# Shaping a minibinder for an efflux pump membrane fusion protein

The target is a Verrucomicrobiota protein containing the barrel-sandwich domain of an RND efflux pump membrane fusion protein, and the sequence here may be only one domain of it.

Target sequence: MPSLARALSSSLPVLCFISSLNAAPGRFDGLVLPFKEVVISSPVQSTLTALPLKEGDTVRAGDTVAKLFSRIEELDMQRAKAALQKKEFDNKSAANLYADKIISEDEALKNKIELDLAKLQYEQAMELFRLRTVTAPIDGLIVERNREVGETVSAAQPLIRLVDISRLYVQFYVRAEDAGALRVGQTLDVRCPVADANRVFRGAVDFIDPRVDAASGLMRVKILLDNKDASLKPGLRAEVTPPVS

The binder is a helical minibinder of 92 residues, starting as: MSEEEERRFEELMRRFEELWERREEGENDEELFEEALEVFEQVLELIREIMRRGISEEDRERLRRLFEAADRLLEILDQYLRYLRRRRRRRS

The two are predicted to dock like this:
């Protein structure tokens, strides 16, 4: 029955009746997906001052991927720190005067509240300054640069797209009646002739979607496999079968 | 108060007065901001040193003036930041 489907790939768009296929329940057409894909966006409206990495570069989580203009935020942080230092001093003085019974408890409390406010204002200014250094949330490979140095960017505007392809998902669909034969953790064989015609990759079932798509009667299954040598690429199709023992 | 400490006090007050005069004459730029921050930190250090050694009656007026200078130096810092925030809004 599979040979009729292959023969139809070169024909006109006229619908052909295929003999009722006993769909081979042990052979599934899968799509290779990255383990993770992240769009790193600007956290604030600012001007891009550095974008040092390029498509093809590898990053580690925490690496700087972009810098935004920060001079105003730096000065604001310096001013907030100075104000905090003054309030720490004011509060220490007030605490001493209260201990000597020179000022009221209410006045001592007011100074403590003002100190706490100055701490929060400094913390806020620090965080606004820190937002000007954009970091990678995951290890990965840069696949897109969306902006150039000198551009003004809005909050949530894309800067870089990362992928983690050190591992991959292969996603395929099974009929609900066949899903009972699959279990999370089960090993399956993956073949991808475009990548390597003679190689069998092995992956483990990571997720079986418990929902049945009412229109198709299918359940989604994802297997996870290692890809240290990067031989499989997201976007490729792959055949998934139970392992031959 | 030692003669060195009194010289520091007089020098810091002179520098503060110069910065304040520049502000009153209309200067509002990053250079004034950075000079004001530098003097502010030195004013706080002198206050800390006076309080650490023990406050005399002669120190009471000097401390009042140092605290007042610190507050006014913070006003210089705030003025430039307000200018920068308004400028950013107009450009965006």
């Amino acid at each position: 029955m599979p040979s009729l489907a292959r023969a139809l790939s070169s024909s006109l768009p006229v619908l052909c009746f295929i003999s009722s296929l006993n769909a081979a329940p042990g052979r599934f057409d899968g799509l290779v997906l990255p383990f993770k894909e992240v769009v790193i966006s600007s956290p604030v409206q600012s001007t891009l001052t550095a974008l040092p990495l390029k498509e093809g570069d590898t990053v580690r989580a925490g690496d700087t991927v972009a810098k935004l203009f920060s001079r105003i935020e730096e000065l604001d942080m310096q001013r907030a720190k100075a104000a905090l230092q003054k309030k720490e001093f004011d509060n220490k003085s007030a605490a001493n005067l209260y201990a000597d019974k020179i000022i009221s408890e209410d006045e001592a409390l007011k100074n403590k509240i003002e100190l706490d406010l100055a701490k929060l204002q400094y913390e806020q200014a620090m965080e606004l300054f820190r937002l000007r250094t954009v970091t990678a949330p995951i290890d990965g490979l840069i696949v897109e640069r969306n902006r150039e140095v000198g551009e003004t960017v809005s909050a949530a505007q894309p800067l870089i797209r990362l992928v983690d392809i050190s591992r991959l998902y292969v996603q395929f669909y099974v009929r609900a009646e066949d899903a009972g034969a699959l279990r999370v953790g089960q090993t399956l064989d993956v073949r991808c002739p475009v990548a390597d015609a003679n190689r069998v990759f092995r992956g483990a079932v990571d997720f079986i979607d418990p929902r049945v798509d009412a229109a198709s009667g299918l359940m989604r299954v994802k297997i996870l496999l290692d890809n240290k040598d990067a031989s499989l690429k997201p976007g490729l199709r792959a055949e998934v079968t139970p392992p031959v023992s | 108060m030692s003669e060195e400490e009194e010289r520091r006090f007089e020098e810091l007050m002179r520098r503060f007065e110069e910065l304040w005069e520049r502000r009153e004459e209309g200067e509002n730029d990053e250079e004034l901001f950075e000079e004001a921050l530098e003097v502010f930190e030195q004013v706080l250090e002198l206050i800390r040193e006076i309080m650490r050694r023990g406050i005399s009656e002669e120190d009471r007026e000097r401390l009042r003036r140092l605290f007042e200078a610190a507050d006014r130096l913070l006003e210089i810092l705030d003025q430039y930041l307000r200018y920068l925030r308004r400028r950013r809004r107009r450009r965006s």

The site is a mostly helical stretch of the target from F69 to N96, together with R132. All structures and binding outcomes here are computer predictions, not measurements.

Each mutant is made from the best design so far, the incumbent, and compared with it. The starting design is the first incumbent, and it has no reliable placement on the target.

## L37Q

How does L37Q, in the binder's second helix, change binding?

It erodes predicted binding. The swap trades a nonpolar side chain for a polar amide, but neither design docks convincingly, so no contact explains the drop.

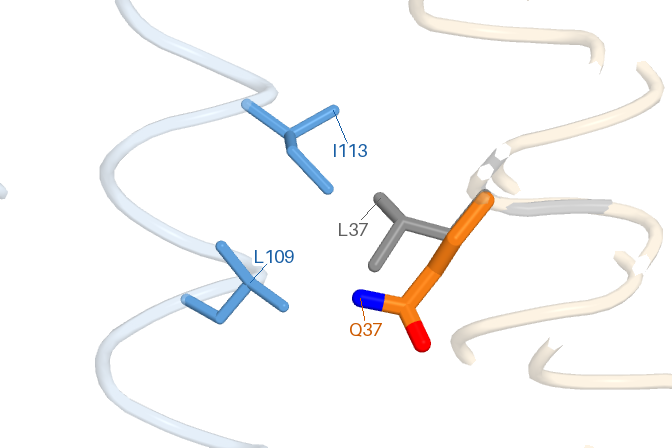
L37Q near target L109 and I113, with the old binder laid onto the new pose, the old side chain gray, the new one orange and target residues blue. Throughout, dashed lines are the polar contacts of just the one model drawn; the description keeps to bonds found in a majority of the models.

## F33I and D78N

Were the binder to carry F33I and D78N, how would it fare?

Likely worse than the incumbent. The second helix gives up an aromatic ring and the third a negative charge. With the pose still uncertain, neither swap can be singled out.

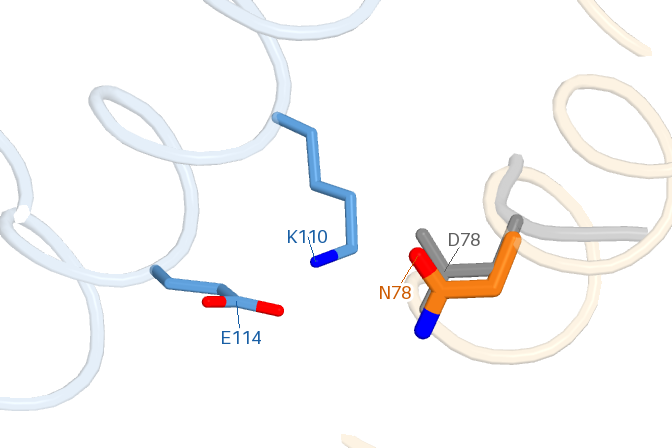
D78N near target K110 and E114, with the old binder laid onto the new pose.

## E30N

Does E30N help or harm?

It harms, by prediction. The swap replaces an acid in the second helix with a shorter, neutral amide. Neither version settles on the target, so the cause stays open.

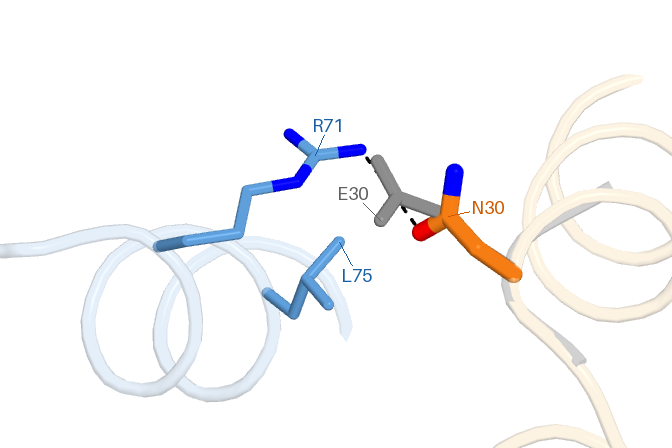
E30N with target R71 and L75.

## L44M

Is the L44M mutant expected to keep, gain or lose binding?

It is expected to gain a great deal. The binder now takes a well-defined pose, with M44 of the second helix resting against target K86 and F89. Methionine is unbranched and more flexible than leucine, which may let it fit between the lysine's hydrocarbon stem and the aromatic ring. L44M is carried forward in the new incumbent.

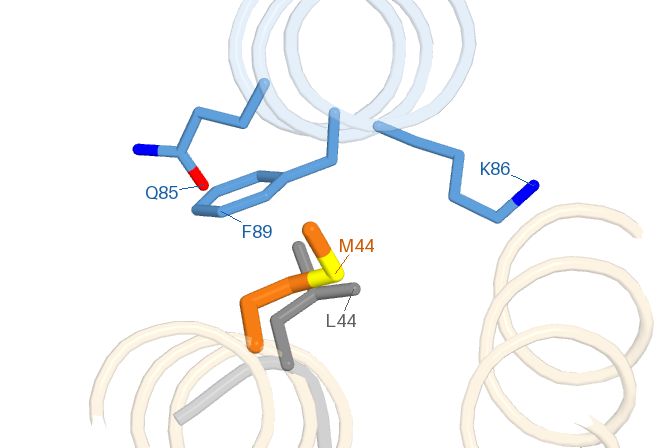
L44M with target Q85, K86 and F89.

## F40T

What does F40T do to binding?

It sharply erodes modelled binding. Binder F40, one turn from M44, lies against target A82 and K86, whereas threonine only grazes A82. The small polar side chain probably leaves bare a surface that the ring covers.

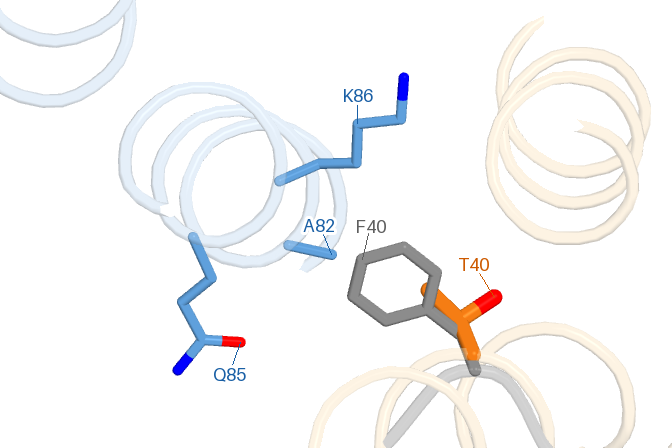
F40T with target A82, Q85 and K86.

## F33M

How would a binder with F33M compare with the incumbent?

Likely far worse. Binder F33 presses on target L75, and with methionine there the binder has no dependable pose. Both side chains are hydrophobic, so the broad, rigid shape of the ring seems to matter.

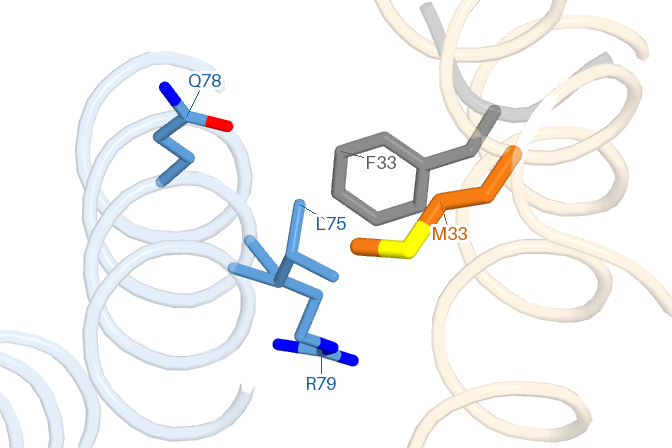
F33M with target L75, Q78 and R79.

## D78Y and R85Y

Do D78Y and R85Y together help or harm?

They harm predicted binding severely. In the incumbent's third helix, D78 forms a salt bridge with target R79, and R85 forms one with target D76. Neutral tyrosines cannot make these charge pairs, and the docking becomes uncertain. The pair does not reveal how much each swap costs.

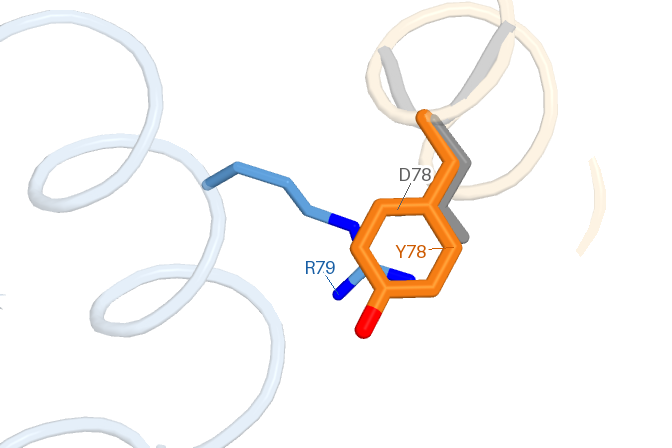
D78Y near target R79, with the mutant laid onto the earlier design's pose.

## L37K and Y80H

Should a mutant with L37K and Y80H keep, gain or lose binding?

It is likely to lose heavily. Binder L37 sits against target Q78 and binder Y80 against target L75, and the mutant has no clear pose. Lysine puts a charge at a packing position, while histidine offers a smaller, more polar ring. Either could be responsible.

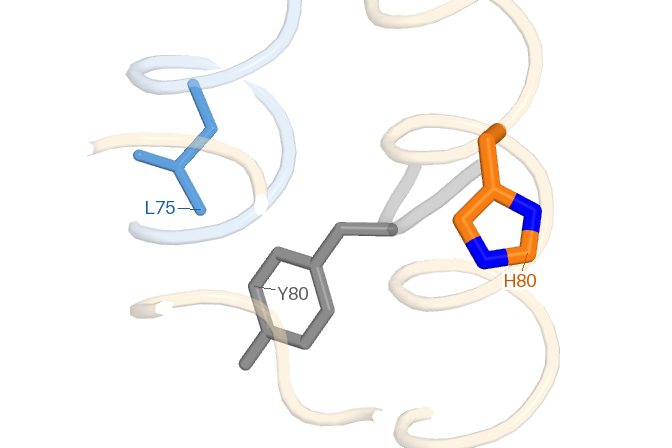
Y80H near target L75, with the mutant laid onto the earlier design's pose.

## L77I

How does L77I change binding?

It greatly weakens predicted binding. Binder L77, in the third helix, leans on target R79, and the isoleucine mutant cannot be placed reliably. Isoleucine is the same size but branches nearer the backbone, which suggests a fit that depends on exact shape.

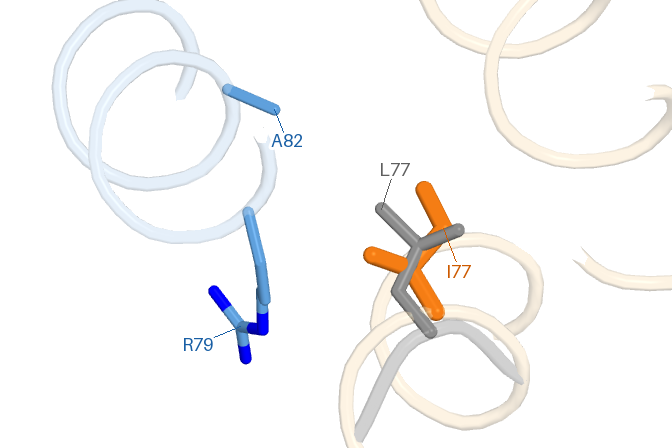
L77I near target R79 and A82, with the mutant laid onto the earlier design's pose.

## F33L and L77Q

With F33L and L77Q, how would the binder fare?

Likely far worse than the incumbent. The swaps alter the side chains that meet target L75 and R79, and no firm pose remains. Their effects cannot be separated, though each position has already proved sensitive to a lone swap.

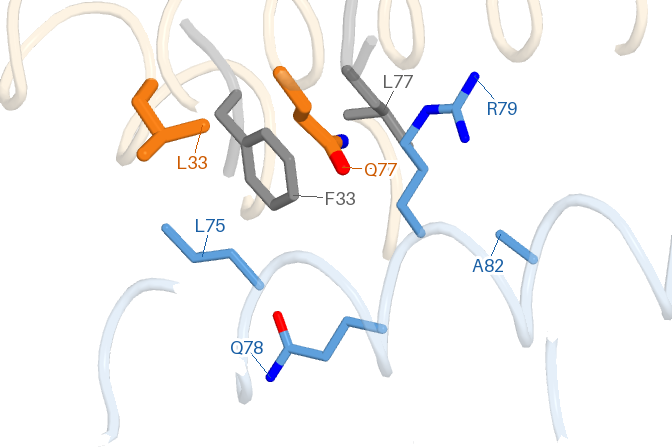
F33L and L77Q with target L75, Q78, R79 and A82.

## R48W

Is R48W a help or a harm?

A help, by prediction. Binder R48, in the second helix, touches target F89, and tryptophan keeps that contact while also reaching K92. Its wide ring plausibly suits both an aromatic neighbor and a lysine stem. Elsewhere, binder D71 is no longer close to the like charge of target D90, which may contribute. R48W joins L44M in the incumbent.

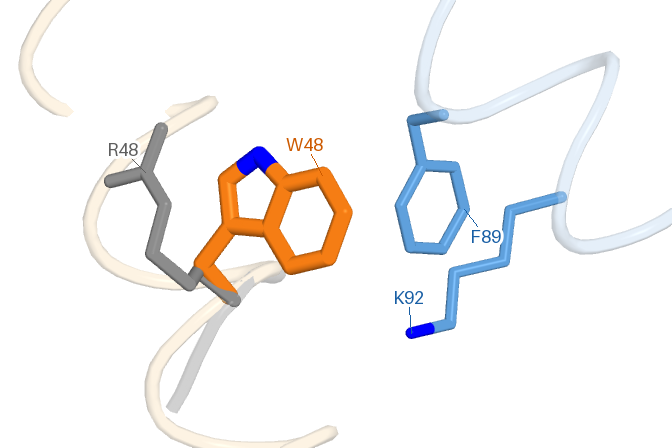
R48W with target F89 and K92.

## L37M

Is L37M expected to keep, gain or lose binding?

It is likely to keep it, at about the same level. Methionine retains the leucine's contact with target Q78 and adds A82, with no clear benefit. Beside the glutamine and lysine mutants, this suggests that position 37 prefers a nonpolar side chain but allows some freedom of shape. The incumbent keeps L37.

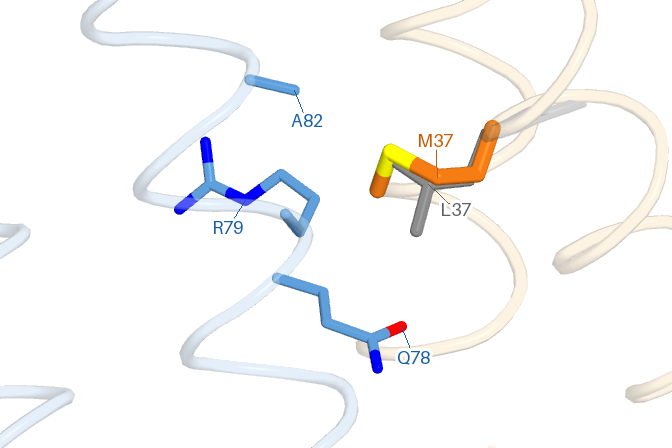
L37M with target Q78, R79 and A82.

## L77W

What effect does L77W have on binding?

It erodes computed binding badly. The leucine's contact with target R79 gives way to an unsettled pose, perhaps because tryptophan is too bulky. Since the isoleucine and glutamine mutants also do poorly, the space appears closely matched to leucine.

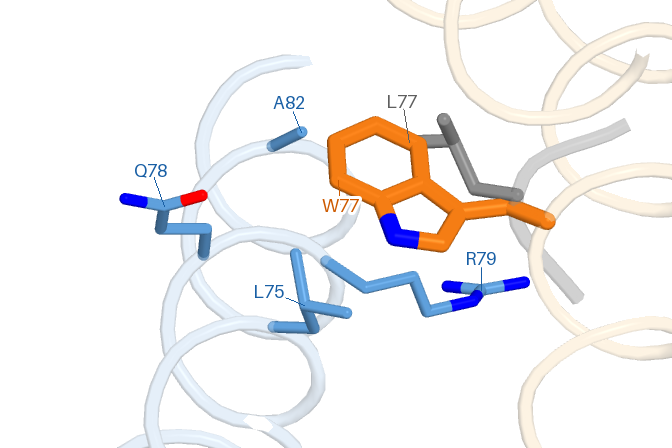
L77W with target L75, Q78, R79 and A82.

## F40L and L74D

Were the binder to carry F40L and L74D, how would it compare?

Likely far worse. Binder F40 covers target A82 and K86, while L74, from the third helix, covers A82, A83 and K86. The mutant shrinks the first, puts a charge at the second and no longer docks convincingly. An aspartate against alanines is probably costly, but F40T shows that losing the ring can also hurt.

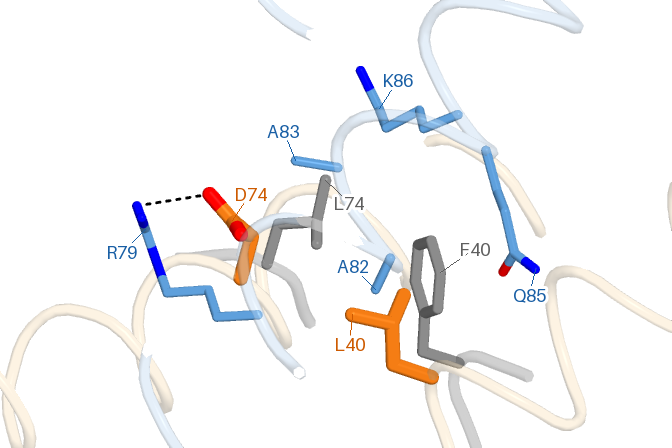
F40L and L74D with target R79, A82, A83, Q85 and K86.

## I47L and R85Y

Do I47L and R85Y help or harm?

Together they help predicted binding. In the second helix, L47 meets target F89 just as isoleucine does. In the third, Y85 trades the arginine's salt bridge with target D76 for a hydrogen bond and packs against both D76 and I72. Binder M51 also gains contact with target K92 and S93.

Neither swap is tested alone, so the credit is shared, and both are carried forward. Because tyrosine is accepted at position 85 here, D78Y becomes the likelier cause of the earlier pair's loss, though the backgrounds differ.

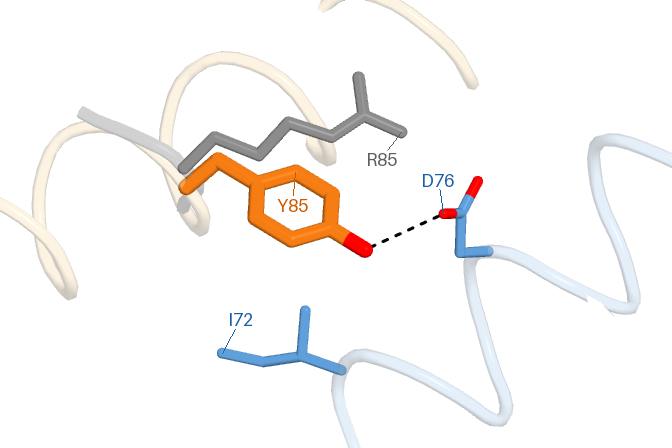
R85Y with target I72 and D76.

## The resulting design

The best design overall carries L44M, I47L, R48W and R85Y. It has a well-defined modelled interface and is predicted to bind far better than the start.

Its sequence: MSEEEERRFEELMRRFEELWERREEGENDEELFEEALEVFEQVMELLWEIMRRGISEEDRERLRRLFEAADRLLEILDQYLRYLYRRRRRRS

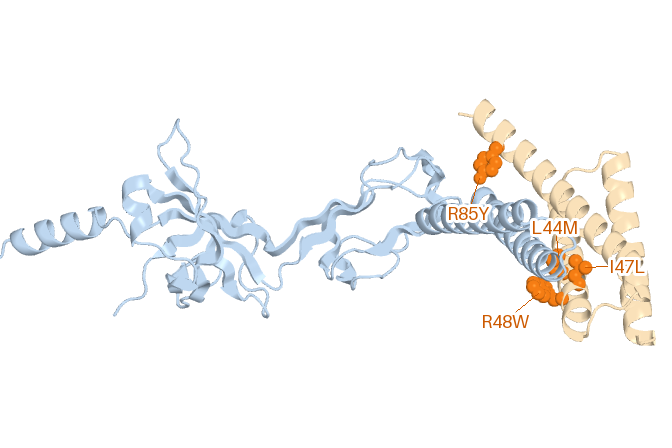
The whole final complex, with the target pale blue, the binder pale orange and side chains that differ from the start as orange spheres.

## What does this target want from a binder?

The predictions favor a long, mainly hydrophobic face built from the binder's second and third helices. At one end, binder M44, L47, W48, M51 and F67 gather around target F89 and the neighboring lysines K86 and K92. Methionine at 44 and tryptophan at 48 have the clearest support, since each improves predicted binding as a lone swap.

In the middle, the predictions favor phenylalanine at binder position 40 and a nonpolar residue such as leucine at 74, over target A82 and K86. Leucine is preferred at 77, against target R79, while leucine or methionine serves at 37. Farther along, binder F33, Y80 and L81 surround target L75, with the ring at 33 looking especially important. Binder L84 and Y85 cover target I72, and the tyrosine also hydrogen-bonds to D76.

Complementary charges accompany this packing. Binder E30 and E34 pair with target R71, D71 with target K86, D78 with target R79, and R88 with target E73, although R88 also sits near the like charge of target R132. None of these salt bridges is tested alone in a docked design.

The predictions argue against giving up the rings at 33 and 40, reshaping or enlarging L77 and, less directly, putting polar or charged side chains at 37 and 74 or removing the acid at 78.